# Antibody Fv design against a PaaI family thioesterase

The target was a PaaI family thioesterase from an Acidimicrobiales bacterium, possibly one domain of the protein.

Target sequence: MGSVDVGGLCHHQGRLGRRNRPVPRPNPGRHRSEADMTESKITVDEVNEYLAGVGEFTRSGRVAVEEINGTEITVRWKYDESMLRPGGYIAGPTLFTVADLCGWLMVFVSEGITPMAVTWDLHITFLRPAIGGDVIGIGRQVKRGKKLFYGDVTMHIDGDPDRPVAHATVTYVLP

Starting Fv, with the heavy chain (HC, or VH) and light chain (LC, or VL) each numbered sequentially: VH: QVQLVQSGAEVKKPGASVKVSCKASGYIFGTFGMVWVRQAPGQGLEWMGDLSLIFGEAFYSENFKGRVTMTRDTSTSTVYMELSSLRSEDTAVYYCARPLGFAGFLAHWGQGTLVTVSS VL: DIQMTQSPSSLSASVGDRVTITCQASQDIKNSLSWYQQKPGKAPKLLIYYANILEDGVPSRFSGSGSGQDYTLTISSLQPEDFATYYCLQYYRTPYTFGQGTKLEIK

The two are predicted to dock like this:
């Protein structure tokens, strides 16, 4: 417990991996037990309420969780010209930040609110120029181990989900 | 290694303005904002507000709203806090501090800038 | 706004003593509480975050505990270098608010 530590970017020393539990098919006359619950430990409203109290991003109304579906989370970063580098593309550091936030929040989906989860490694690949629009980050758990959480984040511009602008793999140390 | 290096001490007269700089190094520009905290002589710490480095948007304590402006220059990784209409009770050490990650605890602090307001 | 009430405002203790400092929040802050040490003429230094997680490089004699509205910093065996002023900070909701500080004097 005391070995899990600092938020976000302080542990990017490891230079730096889909959802993927099958959803059980509903069966009339069959009841799901609590042991079958692979769904989120937290709701969209709970995460957004937490974020409203903590980070500068959520106080501006520019960052919000839109959907949690199983172990998958969808986060919207509203477009603003401040995100652009010279030349009109959304800057790489902004996309890195989207990936890191999505990954951190995926840990909340798996574990409940755990703001002390620490980024162990994050590798991002920029796939296409990110041109003018809200950035949609889709985070997916790939593996939850005892001490490590591994997932990926695909990022696209709103309205264009088949043309991702970046993809990242993320690893977090669990408390 | 993250470092926050602030501009030097200043002496100002009542009614003037002061602009304190805070140059950050040792990290990649990201989600982290910059927080400003002040400490009057012999007194405790007071949160003044914070600045988003990505959005350039600031949120100010009501005690300073209307007199404080926080800005950034991303090309030099420097943030600024300007306090106008100075009063003698604005005599304080002014700190920049950086939250770590997306939670708001203040992991890294500048060395402080003493601003003295006297006639 | 969330108010933080820190006590005591000052205390004197001897090297080797166990020292406790408390902060009470006006509402549940979900363990979003950090502790700072400030020596004269120096910037504050983070000791503990999320109520009980020790920052790297901070001696293990420092520990934090508590939940909800009530939080405690403990120094298990006071050392001469621990002479300082200590502050808590809640970072659950803006405006972020500090406790009033505790000046620890060594007898």

All structures and effects on binding described here came from computation, and none was measured.

## The heavy chain around target E56 and W77

The first step, HC D50H, made predicted binding much stronger. The aspartate had formed a salt bridge with target R59. The histidine instead packed against target G55 and E56 and hydrogen-bonded to both the backbone and the side chain of E56. The pose shifted, and HC F59 lost its packing against target R59.

Giving up a salt bridge can look costly, but this position also lay near an acidic target residue. Histidine removed a negative charge there and supplied a hydrogen-bond donor, which probably suited the loop better. This variant became the best design so far.

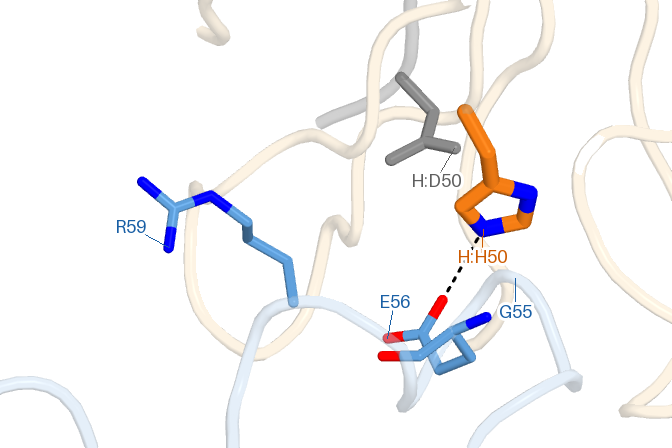
HC D50H with target G55, E56 and R59, showing the old side chain in gray, the new one in orange and the target's residues in blue. Throughout, dashed lines are the polar contacts of just the one model drawn; the text counts only contacts that most of the models share.

With HC F32M, in CDR-H1, predicted binding was about unchanged. The phenylalanine had rested against target L9, near the target's N-terminus, while the methionine only grazed target E56 in a shifted pose. The L9 contact apparently contributed little, and the change was not kept.

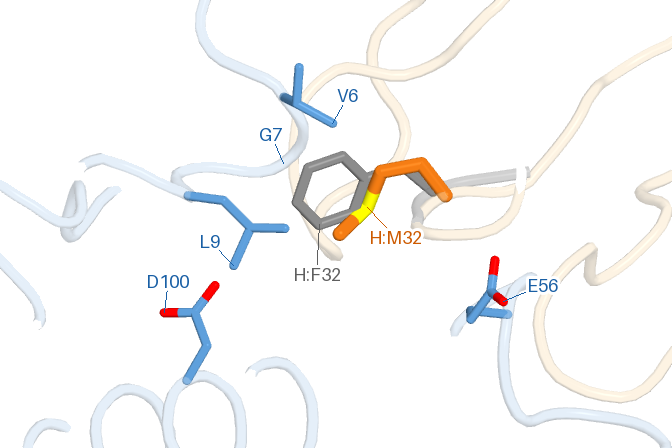
HC F32M shown with target V6, G7, L9, E56 and D100.

HC F59A also left predicted binding essentially level. Cutting this CDR-H2 ring back to a methyl group reduced its packing on target T58 to a light touch, and LC R93 lost its salt bridge with target E49. Neither interaction seemed essential, but with nothing gained, the phenylalanine stayed.

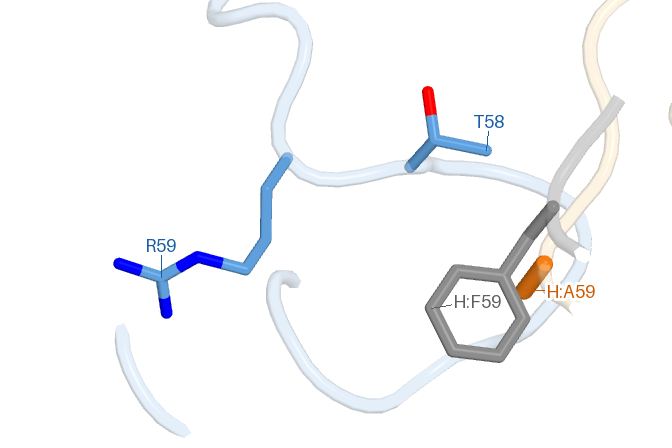
HC F59A alongside target T58 and R59.

The next step, HC I54H, was expected neither to help nor to hurt. The isoleucine had packed against target E56, W77 and T97. The histidine kept only W77, while nearby HC S52 began to pack against target E56. That new contact may have offset the losses, or the position may simply tolerate a more polar side chain. The isoleucine was retained.

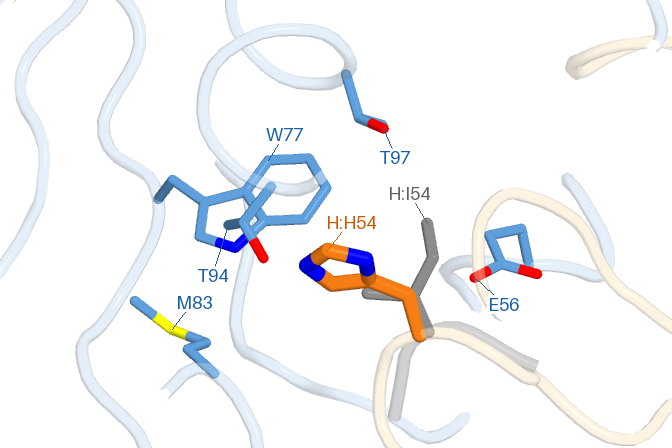
HC I54H with target E56, W77, M83, T94 and T97.

HC F55Q + HC F105M sharply reduced predicted binding. HC F55 had lain against target F57, R62, V63 and W77, and HC F105, in CDR-H3, against target H12. The variant could not be placed reliably on the target, so there were no new contacts to interpret.

Putting a flexible, polar glutamine into a largely hydrophobic patch was a plausible cause, but the paired changes could not be judged separately. Both were dropped.

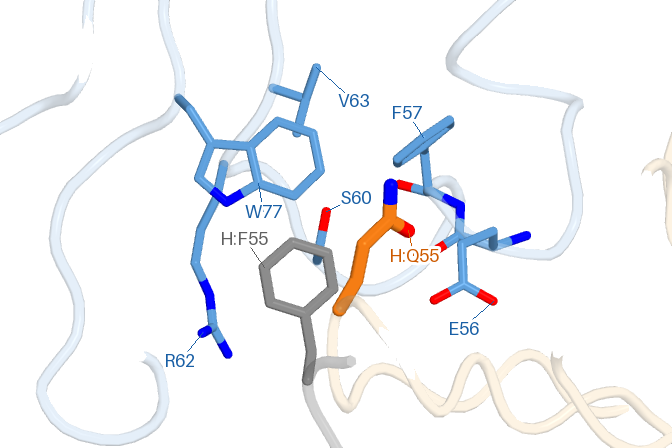
HC F55Q, with the variant laid onto the earlier design's pose, shown with target E56, F57, S60, R62, V63 and W77.

## The light chain and CDR-H3

After LC Y96D, in CDR-L3, predicted binding was much as before. The tyrosine had hydrogen-bonded to the backbone of target G55, whereas the shorter aspartate made no lasting contact with the target. The pose moved, and the framework residue LC Y49 came to rest against target M116. The tyrosine's hydrogen bond therefore looked dispensable, at least when the Fv could settle differently. The change was not adopted.

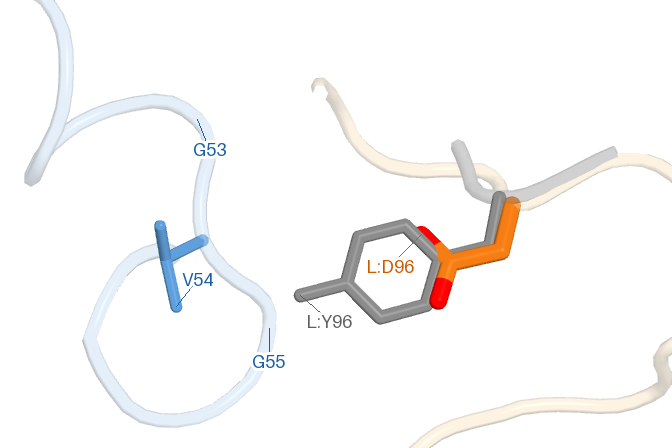
LC Y96D near target G53, V54 and G55.

LC I53Y, in CDR-L2, made no real difference to predicted binding. In the best design so far, the isoleucine had no persistent target contact, and the larger tyrosine reached target M116. Aromatic rings often pair well with methionine, but this added contact was not enough to improve the design, so it was left out.

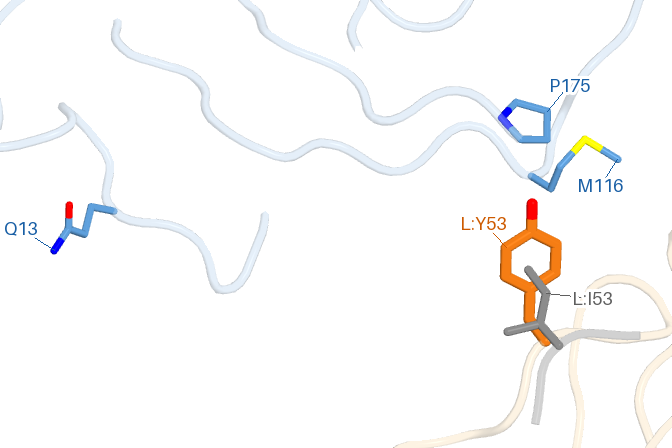
LC I53Y with target Q13, M116 and P175.

Predicted binding was likewise about unchanged by HC L100T. This CDR-H3 leucine had packed against target C10 and H12, and the smaller threonine made no consistent contact. Elsewhere, HC S52 gained packing on target E56 and HC F59 on target R59, while the salt bridge from LC R93 to target E49 disappeared. As with HC F32M, contact with the target's N-terminal stretch seemed easy to give up. The leucine stayed.

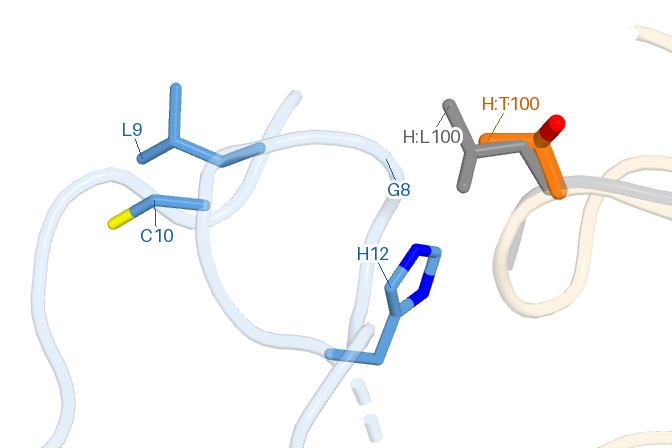
HC L100T shown with target G8, L9, C10 and H12.

HC F105P + LC Y96W improved predicted binding. Where the HC phenylalanine had touched target H12, the proline packed against target M116. The LC tryptophan lost the tyrosine's hydrogen bond to the backbone of target G55 and found no stable target contact of its own.

The pose shifted, and useful-looking contacts appeared elsewhere. HC S52 packed against target E56 and hydrogen-bonded to its backbone, and HC A103 packed against target V54. Proline restricts a loop's backbone, and a bulky tryptophan can alter how neighboring loops sit, so either might have seated the Fv better. Neither was tried alone, and the credit belonged to the pair. Both changes joined HC D50H in the best design so far.

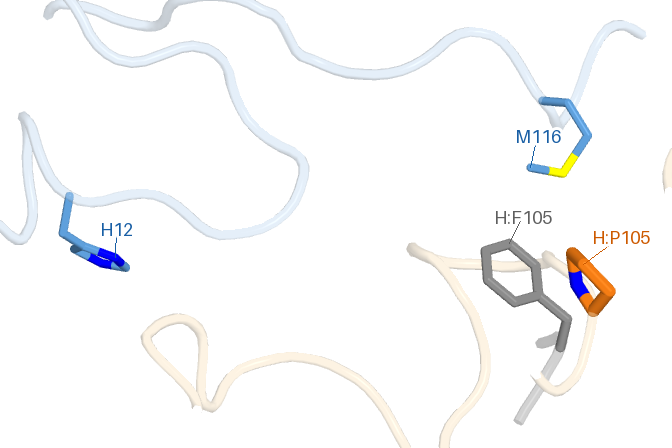
HC F105P with target H12 and M116.

HC F102H made predicted binding far weaker. This CDR-H3 phenylalanine had nestled among target F57, T97, D100, L101 and W104, and with histidine in its place no dependable pose emerged. Histidine is also a flat ring, but it is smaller and more polar. The site probably needed a nonpolar ring against its aromatic and aliphatic walls, even with an aspartate among them. The change was discarded.

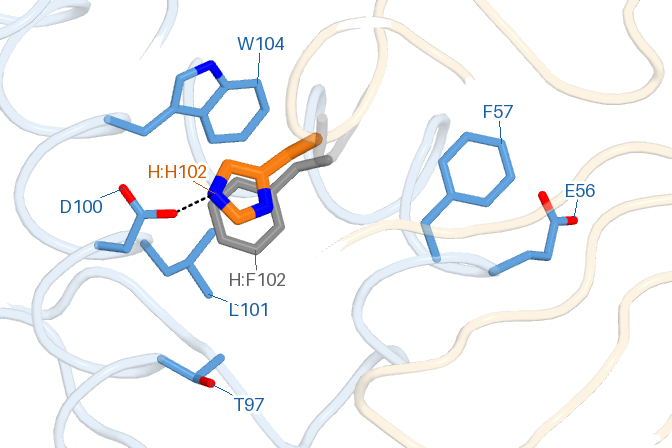
HC F102H with target E56, F57, T97, D100, L101 and W104.

## CDR-H2 and its neighboring loops

HC L53R was expected to hurt binding badly. The leucine had only brushed target E56. The arginine packed against that residue, hydrogen-bonded to it through the binder's backbone and formed a salt bridge with target D100. Meanwhile, HC F55 lost its packing against target F57.

The contacts did not fully explain so large a drop. One possibility was that accommodating a long, charged side chain disturbed CDR-H2 and its hydrophobic packing, at a cost the salt bridge could not repay. The leucine was kept.

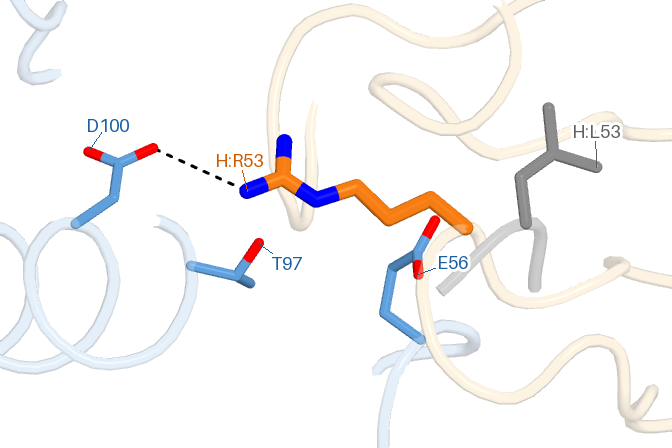
HC L53R beside target E56, T97 and D100.

HC H50D, which restored the starting residue, greatly reduced predicted binding. The histidine had packed against target G55 and E56 and hydrogen-bonded to E56, but the aspartate scarcely reached that residue. The pose shifted, and HC S52 lost its hydrogen bond to the backbone of target E56.

This mirrored the first step in a different background and supported the idea that the loop preferred a hydrogen-bond donor to another carboxylate. The histidine remained.

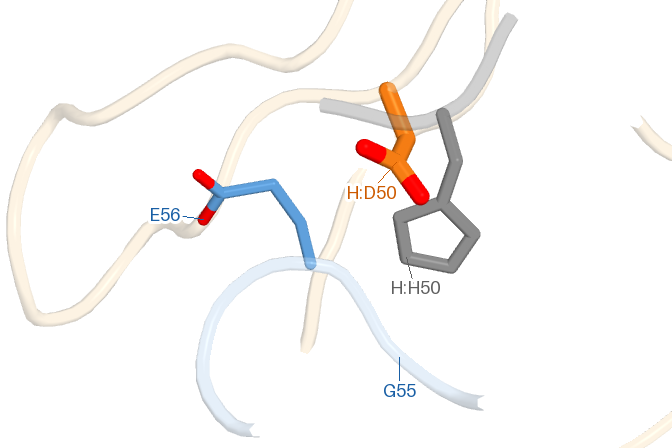
HC H50D with target G55 and E56.

With HC F55Y, predicted binding was weaker. The phenylalanine had contacted target F57, S60, R62, V63 and W77, whereas the tyrosine held on only to R62 and W77. The added hydroxyl may have lacked room or a partner, displacing the ring from the rest of the patch. A preference for a nonpolar ring would also fit the earlier variant containing HC F55Q, although that step did not isolate the position. The tyrosine was not carried forward.

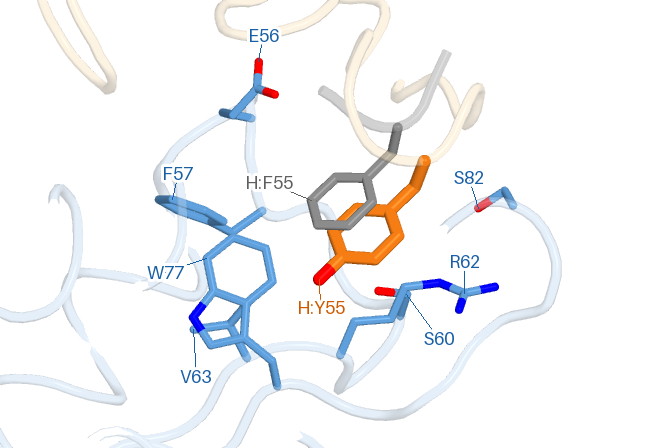
HC F55Y with target E56, F57, S60, R62, V63, W77 and S82.

HC F29H + HC S52E produced much weaker predicted binding. HC position 29, in CDR-H1, had no regular contact with the target before or after. HC S52 had packed against target E56 and hydrogen-bonded to its backbone and side chain, while the glutamate made only glancing contact with target E56 and F57.

In the shifted pose, HC F59 gained packing on target G55, but HC H50 lost it. HC I54 also came away from target W77, and HC F102 from target T97. Repulsion between the new glutamate and target E56 was a reasonable explanation, though losing HC F29 could also have altered the shape of CDR-H1. Neither change was kept.

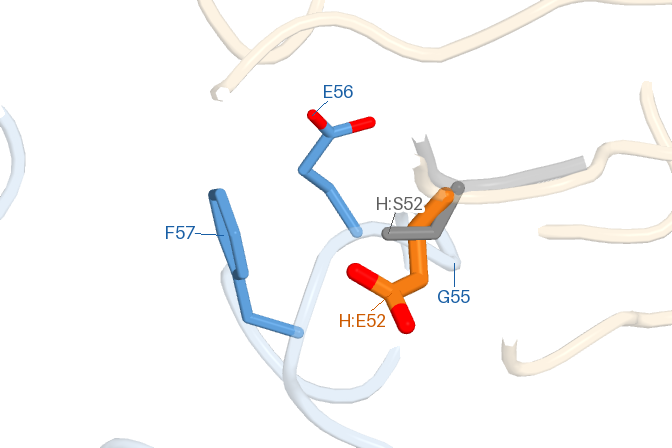
HC S52E with target G55, E56 and F57.

Predicted binding fell steeply with HC L53K + HC A103M. The leucine had made only slight contact with target E56, and the CDR-H3 alanine had fitted against target V54 and W104. No trustworthy pose was obtained for the variant. The lysine echoed the positive charge of HC L53R, while the methionine may have crowded a space suited to a methyl group. Their effects could not be separated, and both were dropped.

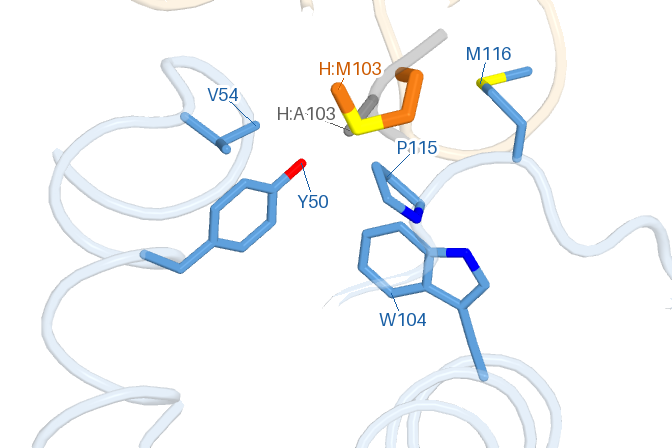
HC A103M with target Y50, V54, W104, P115 and M116.

## The resulting interface and the target's preferences

The best design overall carried HC D50H + HC F105P + LC Y96W. Its predicted binding was much stronger than that of the starting Fv, and its interface was modelled with confidence.

Final sequences: VH: QVQLVQSGAEVKKPGASVKVSCKASGYIFGTFGMVWVRQAPGQGLEWMGHLSLIFGEAFYSENFKGRVTMTRDTSTSTVYMELSSLRSEDTAVYYCARPLGFAGPLAHWGQGTLVTVSS VL: DIQMTQSPSSLSASVGDRVTITCQASQDIKNSLSWYQQKPGKAPKLLIYYANILEDGVPSRFSGSGSGQDYTLTISSLQPEDFATYYCLQYYRTPWTFGQGTKLEIK

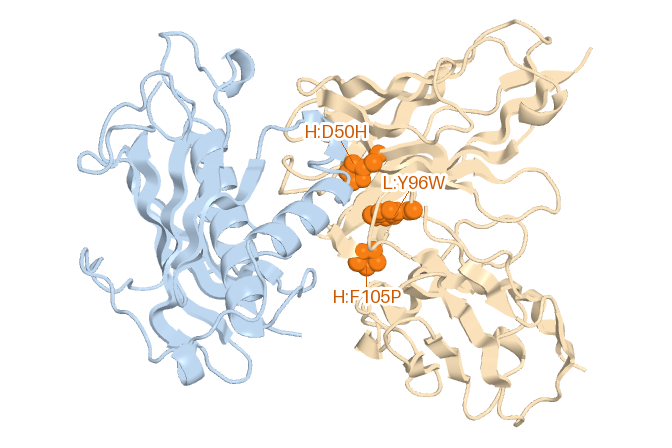
The whole final complex, with the target in pale blue, the binder in pale orange and the side chains that differ from the start as orange spheres.

The predictions favored hydrogen-bonding partners around target E56: histidine at HC 50 and serine at HC 52, with the backbone of HC G33 also taking part. They favored phenylalanine at HC 102, against target F57, T97, L101 and W104, and at HC 55, against target F57, V63 and W77. HC P105 and LC W96 were favored as a pair, in a pose where HC L100, HC P105, LC Y49 and LC Y50 gathered around target M116.

Other modelled contacts included the salt bridge from HC E57 to target R62 and the hydrogen bonds from LC T94 to target G53 and T58, though neither residue was varied. The substitutions tried at HC 32, 54, 59 and 100 and at LC 53 were tolerated without a predicted gain.

The predictions argued against aspartate at HC 50, arginine at HC 53 and more polar rings at HC 55 or 102. On the less certain evidence of paired changes, they also discouraged glutamate at HC 52, lysine at HC 53 and a bulkier side chain at HC 103. Overall, they favored keeping both phenylalanines well packed and giving target E56 uncharged hydrogen-bond donors, ahead of adding salt bridges.